A tyrosine sits in a loop just past the end of a β-strand, where its ring offers a binder both a flat surface and a hydrogen-bonding hydroxyl. It belongs to our target, a cupin domain-containing protein from Alphaproteobacteria. The structures and effects described here came from a predictive model, not from experiments, and real binding may differ.

Target sequence: MRLPRFIVGWLCDALIGSVAARRRPDVTIGVRTATDYARPGSRLPAGEEPYLERWWVIPRNRWFNVYLHTIHRSDDDRALHDHPWANMSIVLAGGYLEHRHGQPPAERRPGDVVLRGATAAHRLEILDPRPCWTLFVTGRITRLWGFHCPRGWIPHTNFNARDELGLTQGCGEDQEVRP

Starting binder: GDDDDDDDDIYFVYQIRLPNDRTLEIVEVKNKDDNIIRYIVADIDSDGNVTTKTAKKTSGPVTITVNDDITLEELGNFFIINFKDGSEIPVSGI

Folding the sequences together gives this model.
Amino acid sequence: MRLPRFIVGWLCDALIGSVAARRRPDVTIGVRTATDYARPGSRLPAGEEPYLERWWVIPRNRWFNVYLHTIHRSDDDRALHDHPWANMSIVLAGGYLEHRHGQPPAERRPGDVVLRGATAAHRLEILDPRPCWTLFVTGRITRLWGFHCPRGWIPHTNFNARDELGLTQGCGEDQEVRP
Amino acid sequence: GDDDDDDDDIYFVYQIRLPNDRTLEIVEVKNKDDNIIRYIVADIDSDGNVTTKTAKKTSGPVTITVNDDITLEELGNFFIINFKDGSEIPVSGI
């Protein structure tokens, strides 16, 4: 399903132009070197971009949540993942390829609305121009999420479990999967 | 500090705004081989006072008691911030 351009424009004005332009993200994910990490709360180094920014569009609650995202980098795992809740996304600007089981990658463009059950597995490949802006709506937490390996589904706790050498187990003996 | 010999380490930093103008910062410290070697959790209050906790990596999930109100569960690339009132904030890069 794809929304008309004027509705996407209105959403961009209301969300990007009002929420994002007027306050800092509620969640920022970024990278520092040991030299650049002087103390807790420090900002990203000059000239660096975050991996992801998230704004709570409404107050967080146990029934559903509404996030505005910038997504700067693709999912960096070799296995598809699912989620702890059902979700809906609307692409506002930029775009991505959505990789799913048994289907060609789907290109998601501004106005595209995607509804997903919690068990729907995917990974996102972010397209230029970056970042991709999305409105993301979640339901309540209903399950543990995980990775869809060649031998079957495993919870993320098993995928990310580490041995004595600090190496992740990933999908196990079939494939090494990077966390 | 304790990382003087490993200045190649990469700090993957999550900064989360909390109610009442607090900030929770969660850091994955990764070595040059992209392996997490420890976690740093900082609670930054509305006045800017910082309380820091450090946790070593384990073979399983890590639970960090940040303070009387906040418990952090690390579940691989997914964190759950648990509050005393039973509310939760999941945090991931996904």
């Amino acid at each position: 399903m794809r929304l008309p351009r004027f509705i996407v424009g209105w959403l961009c004005d209301a969300l990007i132009g009002s929420v994002a332009a007027r306050r800092r993200p509620d969640v920022t994910i970024g990278v520092r070197t040991a030299t650049d990490y002087a103390r807790p709360g420090s900002r990203l180094p000059a000239g660096e971009e975050p991996y992801l920014e998230r704004w709570w569009v409404i107050p967080r609650n146990r029934w559903f949540n509404v996030y505005l995202h910038t997504i700067h980098r693709s999912d960096d795992d070799r296995a598809l993942h699912d989620h702890p809740w059902a979700n809906m996304s609307i692409v506002l600007a930029g775009g991505y390829l959505e990789h799913r089981h048994g289907q060609p990658p789907a290109e998601r463009r501004p106005g595209d609305v995607v509804l997903r059950g919690a068990t729907a597995a995917h990974r996102l490949e972010i397209l230029d121009p970056r970042p991709c802006w999305t409105l993301f709506v979640t339901g309540r937490i209903t399950r543990l999420w995980g990775f869809h390996c060649p031998r079957g589904w495993i919870p993320h706790t098993n995928f990310n479990a580490r041995d004595e050498l600090g190496l992740t187990q990933g999908c196990g003996e079939d494939q090494e999967v990077r966390p | 500090g304790d990382d003087d010999d490993d200045d190649d380490d990469i700090y993957f930093v999550y900064q989360i705004r909390l109610p009442n103008d607090r900030t929770l910062e969660i850091v994955e410290v990764k070595n040059k081989d992209d392996n997490i070697i420890r976690y740093i959790v900082a609670d930054i209050d509305s006045d800017g006072n910082v309380t820091t906790k450090t946790a070593k990596k384990t073979s399983g999930p890590v639970t960090i008691t940040v303070n009387d109100d906040i418990t952090l569960e690390e579940l691989g690339n997914f964190f759950i911030i648990n509050f005393k009132d039973g509310s939760e904030i999941p945090v991931s890069g996904i």

The starting binder laid its first strand alongside target residues 26 to 32, pairing backbone to backbone. That tyrosine, the target's Tyr37, met side chains from the binder's first two strands, while the binder's C-terminal isoleucine reached target His81 and Trp145. Each candidate was compared with the current lead, initially this design.

## Candidate 1: Gln15His

With Gln15His in its first strand, the binder was predicted to bind much more weakly. The glutamine had paired through its backbone with target Thr28 and hydrogen-bonded to the backbone of target Ser42. With histidine, the binder could not be placed reliably. A rigid ring may fit poorly where a flexible amide had been.

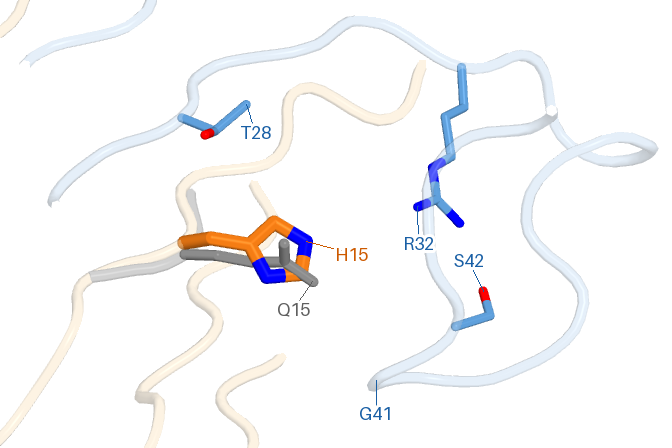
Gln15His near target Thr28, Arg32 and Ser42, with the old side chain in gray, the new one in orange and target residues in blue. Only one of the repeated predictions is pictured each time, with dashes for its possible hydrogen bonds; the text follows the consensus of the predictions, so the two can differ.

## Candidate 2: Gln15Asp

Gln15Asp was also expected to reduce affinity sharply. Again, no dependable binding mode emerged. Aspartate is shorter than glutamine, charged and a poor strand former, so both replacements may have lacked the reach and shape this position favored.

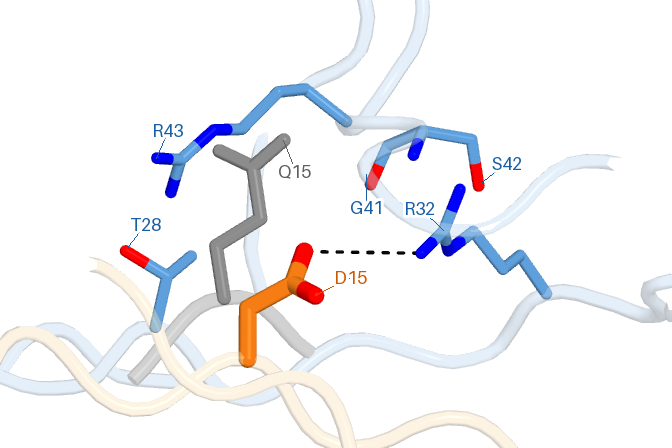
Gln15Asp with target Thr28, Ser42 and Arg43.

## Candidate 3: Tyr11Asp

The modelled interface deteriorated badly with Tyr11Asp. Near the start of the binder's first strand, Tyr11 had paired with the backbone of target Arg32 and rested against Arg32, Ala34 and Tyr37. The variant's placement was uncertain, plausibly because a small carboxylate cannot cover that surface.

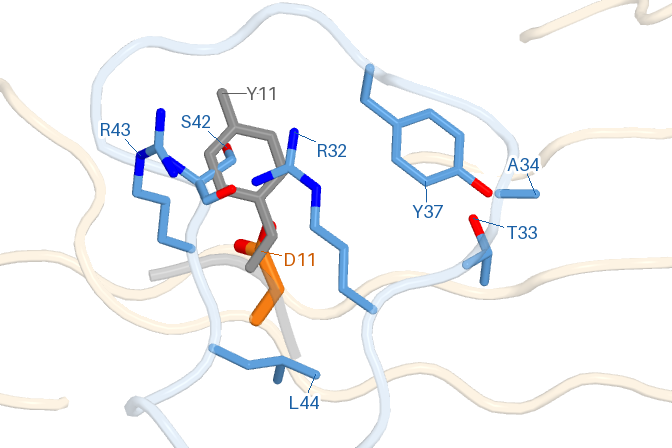
Tyr11Asp beside target Arg32, Ala34 and Tyr37.

## Candidate 4: Leu75Phe

Leu75Phe, in the binder's sixth strand, gave much weaker predicted binding. Leucine had only grazed target His156, Thr157 and Asn160, whereas phenylalanine settled against His156. That closer contact does not explain the loss, and the starting design remained the lead.

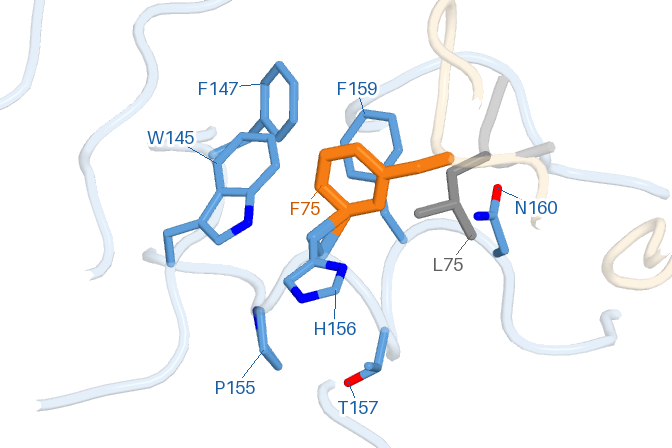
Leu75Phe near target His156, Thr157 and Asn160, with the old binder superimposed on the new pose.

## Candidate 5: Val13Tyr and Asp34Ser

Together, Val13Tyr and Asp34Ser were predicted to make the binder bind more tightly. In the first strand, Val13 had touched target Tyr37. The larger tyrosine spread across target Thr28 through Arg32 and reached Leu44, keeping the backbone bond to Gly30. Binder loop position 34 had no lasting target contact before or after.

Elsewhere, binder Arg22 and Thr23 gained hydrogen bonds to target Arg24, and binder Glu25 formed a salt bridge with target Arg32. Binder Asp9 and Gln15 lost their bonds to target Ala34 and Ser42, respectively. The ring's broad coverage is a plausible explanation, but neither substitution was tested alone. Both were carried forward.

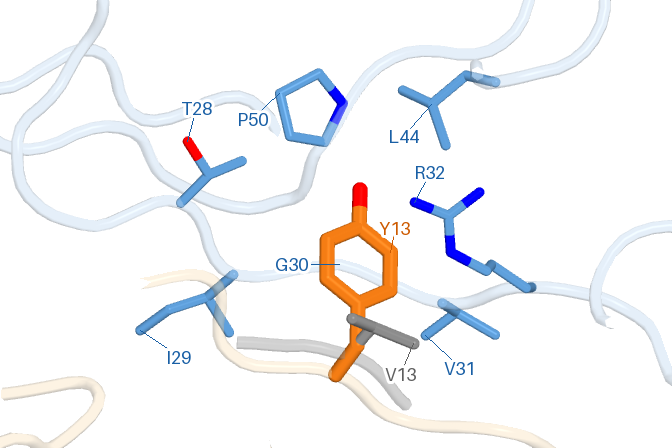
Val13Tyr with target Thr28 through Arg32 and Leu44.

## Candidate 6: Phe12Leu and Glu25Asp

Pairing Phe12Leu with Glu25Asp was expected to reduce affinity greatly. Binder Phe12 had lain against target Ile29, Val31 and Tyr51, but leucine only brushed Gly30 and Val31. In the binder's second strand, Asp25 kept hydrogen bonds to target Tyr37 and Gly41 but lost the Arg32 salt bridge and the packing against Tyr37. The binder also shifted. Either smaller side chain could have been responsible.

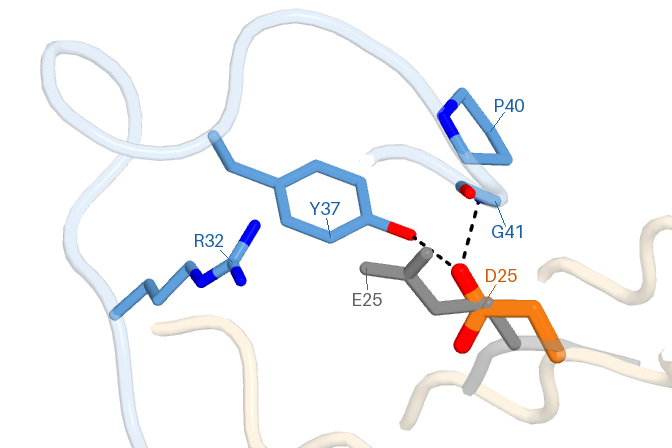
Glu25Asp among target Arg32, Tyr37, Pro40 and Gly41.

## Candidate 7: Val27Ala

Predicted binding weakened with Val27Ala in the binder's second strand. Alanine still touched target Tyr37, as valine had. However, binder Tyr13 lost contact with target Thr28 and Ile29, and binder Arg22 lost its bond to target Arg24. Valine's branched side chain may have helped hold the neighboring strand in position.

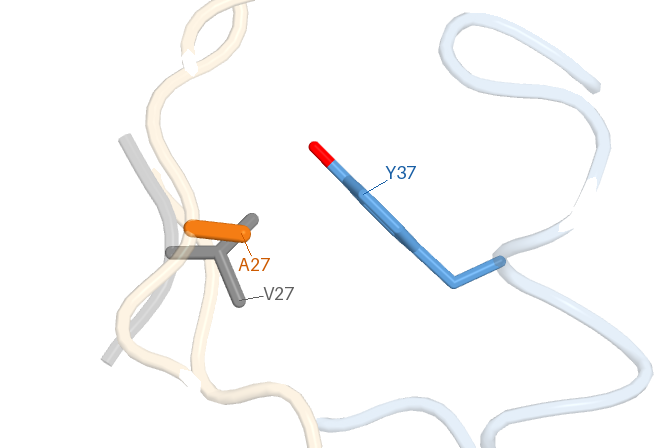
Val27Ala next to target Tyr37.

## Candidate 8: Ile16Val

Ile16Val was expected to enhance affinity. In the binder's first strand, isoleucine had leaned on target Val27, while the smaller valine only skimmed target Asp26 and Trp56. Binder Ile94 gained a contact with target Trp85. Trimming a methyl group may have let the binder settle better, though the local contacts offer no clear explanation. This became the current lead.

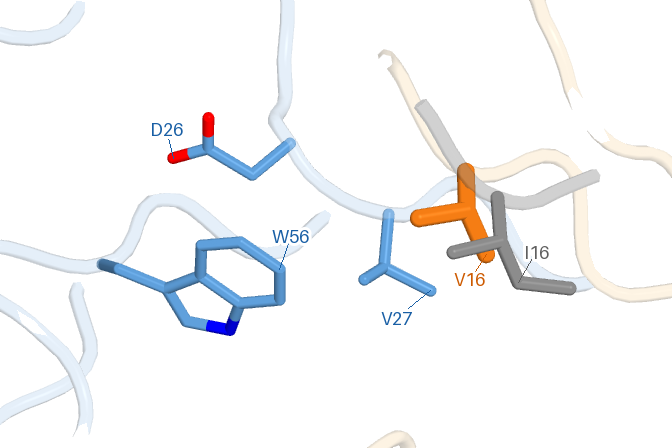
Ile16Val near target Asp26, Val27 and Trp56.

## Candidate 9: Tyr11Asp in the current lead

Tried again in this background, Tyr11Asp was predicted to bind far more weakly. Binder Tyr11 had still been pairing with target Arg32 and covering Ala34 and Tyr37, and its replacement again left the binding mode unresolved. The substitutions gained so far did not compensate.

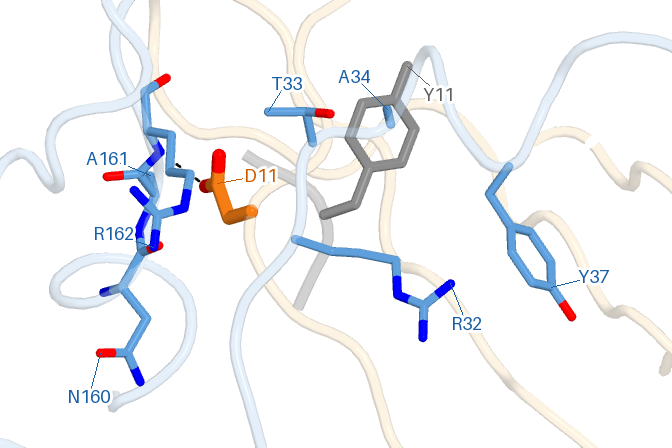
Tyr11Asp with target Arg32, Ala34, Tyr37 and Arg162.

## Candidate 10: Asp7Asn and Glu25Ala

Combining Asp7Asn and Glu25Ala made the modelled interface deteriorate severely. No trustworthy complex emerged. Asp7, in the binder's N-terminal tail, had hardly reached target Ala34, while binder Glu25 had engaged both Arg32 and Tyr37 of the target. Alanine can form neither a salt bridge nor a side-chain hydrogen bond, making it the likelier, though unproven, cause.

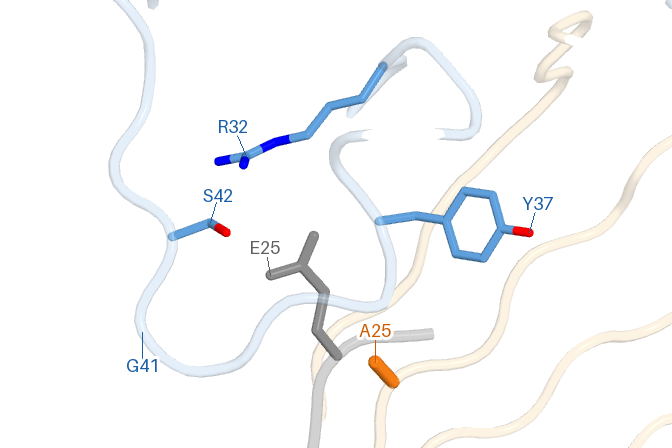
Glu25Ala near target Arg32, Tyr37 and Gly41.

## Candidate 11: Ile94Glu

At the binder's C-terminus, Ile94Glu brought a large drop in predicted affinity. Isoleucine had nestled among target His81, His83, Pro84, Trp85 and Trp145, with a backbone bond to Arg54. The binder shifted, and glutamate instead hydrogen-bonded to target His69, Ser89 and Thr134, near Ile71 and Phe136. These bonds probably could not repay the cost of burying a charge and giving up hydrophobic packing.

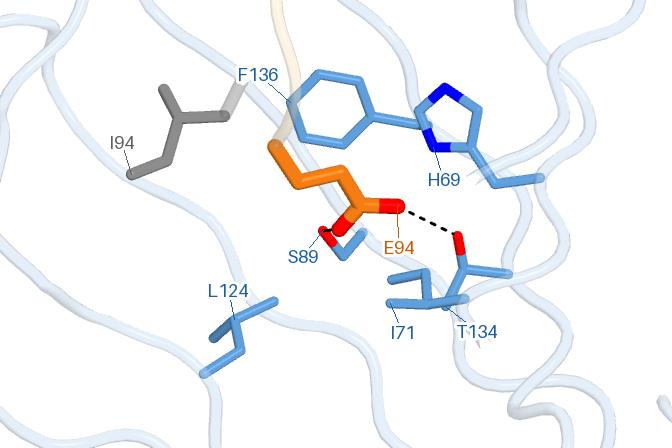
Ile94Glu near target His69, Ser89, Thr134 and Phe136, with the old binder superimposed on the new pose.

## Candidate 12: Asp33Glu

The binder carrying Asp33Glu was predicted to bind more weakly. Neither residue at this loop position held a persistent target contact, yet the binder moved. Its Glu28 and Lys30 gained interactions with target Arg162 and Leu165, respectively, while its Glu25 lost the hydrogen bond to target Tyr37. The effect was presumably indirect, perhaps through loop shape.

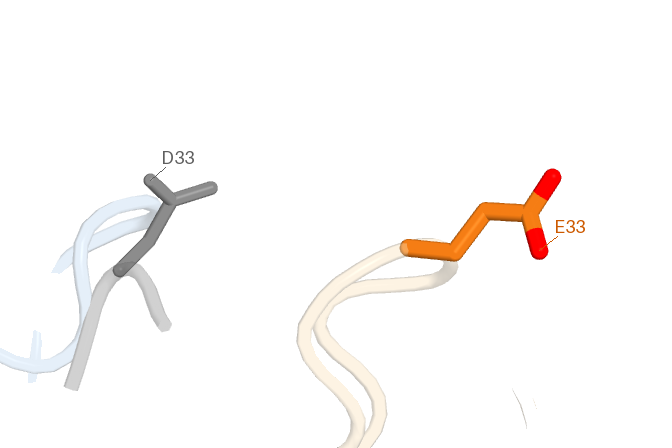
Asp33Glu with the old binder superimposed on the new pose and no target residue close enough to draw.

## Candidate 13: Asp9Ser and Val91Met

A steep fall in affinity was expected from Asp9Ser with Val91Met. Just before the binder's first strand, Ser9 formed a backbone bond with target Ala34, which aspartate had only brushed. In the last strand, Met91 lost valine's contact with target Val27, and nearby binder Ile94 lost target Arg54, His83 and Trp85. Methionine may have unsettled the C-terminus, although the two effects cannot be separated.

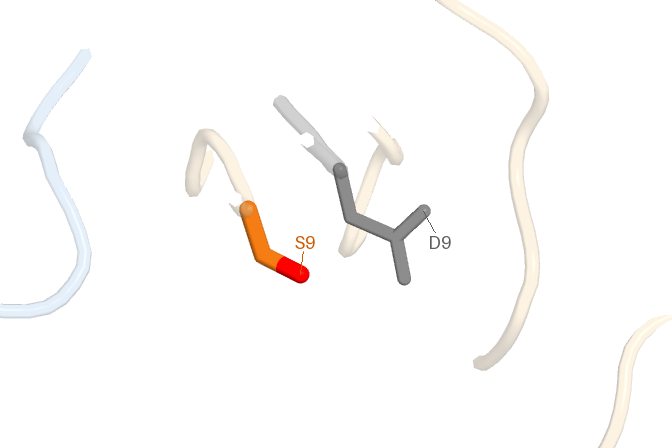
Asp9Ser, with no target residue close enough to draw.

## Candidate 14: Tyr14Glu

Tyr14Glu, in the binder's first strand, was predicted to weaken binding considerably. Tyrosine had rested on target Ile29, and glutamate touched both Ile29 and Val27. A carboxylate is likely a poor partner for these nonpolar side chains. Binder Ser92 and Ile94 also lost their backbone bonds to target Arg54.

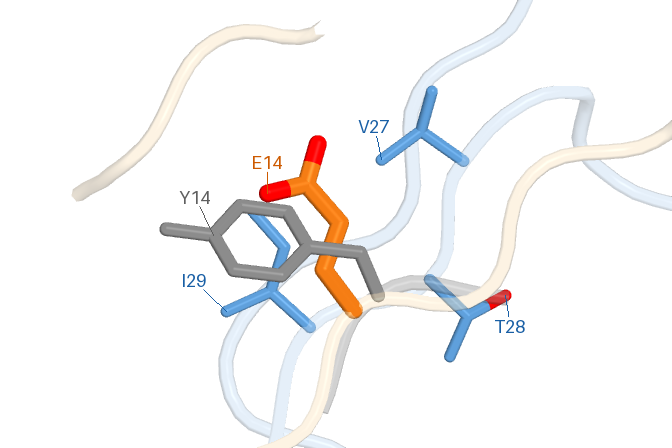
Tyr14Glu beside target Val27, Thr28 and Ile29.

## Candidate 15: Tyr13Trp

With Tyr13Trp, the modelled interface deteriorated greatly. Tryptophan covered much of the same target surface as the binder's tyrosine, but lost the contact with Ile29 and the backbone bond to Gly30. The bulkier ring may have pried the paired strands apart.

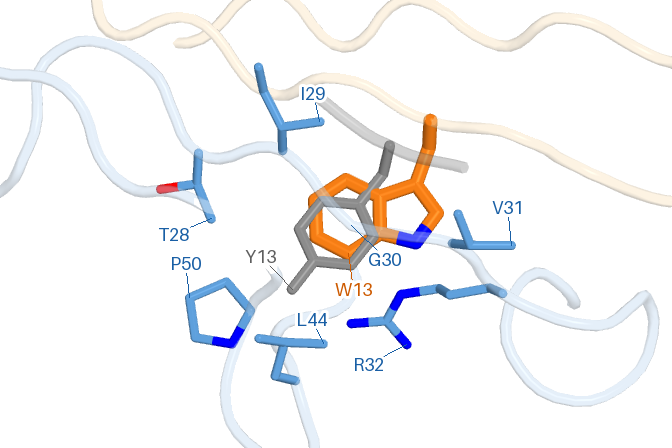
Tyr13Trp with target Thr28 through Arg32 and Leu44.

## Candidate 16: Asp33Pro

Asp33Pro was expected to reduce affinity. Like aspartate, proline made no lasting contact from this binder loop, so the contacts leave the result unexplained. Given the glutamate result too, aspartate may have supported a loop shape that neither replacement could.

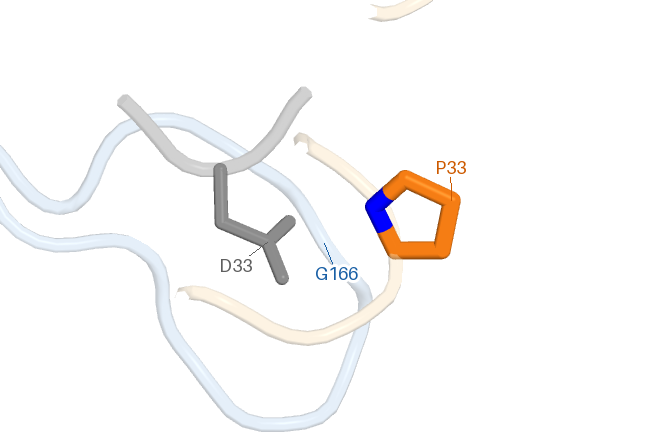
Asp33Pro near target Gly166, with the old binder superimposed on the new pose.

## Candidate 17: Tyr11Arg and Ile94Met

The combination of Tyr11Arg and Ile94Met was predicted to bind much more weakly. The binder could no longer be positioned with any certainty. It had given up both the ring against target Ala34 and Tyr37 and the branched side chain among target His81, Pro84 and Trp145. Both positions had already proved sensitive, so either change could have been the cause.

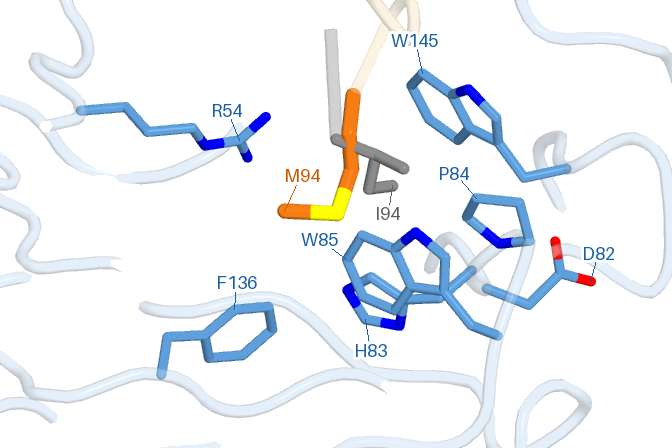
Ile94Met near target Arg54, His83, Pro84, Trp85 and Trp145.

## Candidate 18: Gly93Met

Tighter binding was predicted for Gly93Met, next to the binder's C-terminus. Glycine had lightly touched target Ile29 and Arg54, whereas methionine lightly touched Trp145 and His156. Binder Asn77 gained contact with target Trp145, and binder Ser92 lost its bond to target Arg54. Such faint contacts explain little, though replacing glycine may have steadied the tail. The substitution was kept.

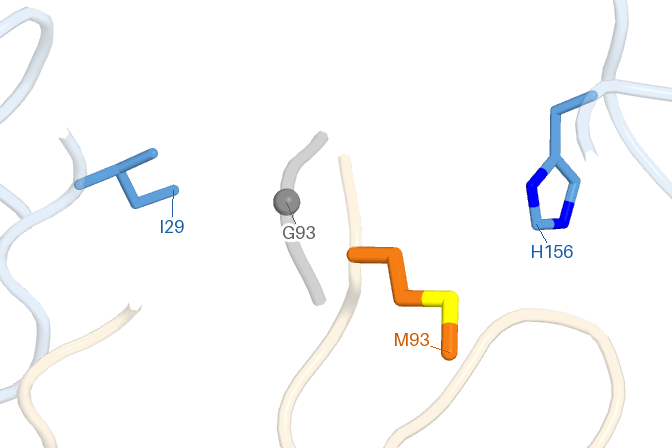
Gly93Met near target Ile29 and His156.

## What this target wants

The best design carried Val13Tyr, Ile16Val, Asp34Ser and Gly93Met. It was predicted to bind far more tightly than the starting binder, with a confidently modelled interface.

Final binder: GDDDDDDDDIYFYYQVRLPNDRTLEIVEVKNKDSNIIRYIVADIDSDGNVTTKTAKKTSGPVTITVNDDITLEELGNFFIINFKDGSEIPVSMI

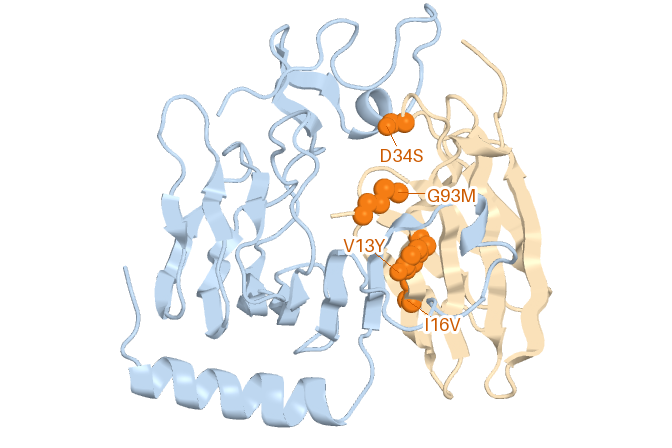
The final complex, with the target in pale blue, the binder in pale orange and side chains that differ from the start as orange spheres.

The predictions favored a binder strand paired with target residues 26 to 32 through the backbones of binder positions 11, 13, 15 and 17. Along that strand, they favored aromatic side chains: Tyr11 against target Ala34 and Tyr37, Phe12 and Tyr14 against target Ile29, and Tyr13 across the target strand. Glutamine suited binder position 15, and valine did better than isoleucine at 16.

Target Tyr37 was best served by binder Val27 and the long, hydrogen-bonding Glu25. At the other end, the predictions favored a branched hydrophobic residue at binder position 94, among target His81, His83, Pro84 and Trp145, with methionine beside it at 93. The support for binder Phe12, Glu25 and Val91 was less direct, since each was changed only alongside another residue.

The predictions disfavored acidic side chains at binder positions 11, 14, 15 and 94, histidine at 15, extra bulk in the form of Trp13 or Phe75, alanine at 27, and glutamate or proline at 33. New contacts were no guarantee of improvement, and the favored designs preserved both the strand pairing and the hydrophobic fit of the C-terminus.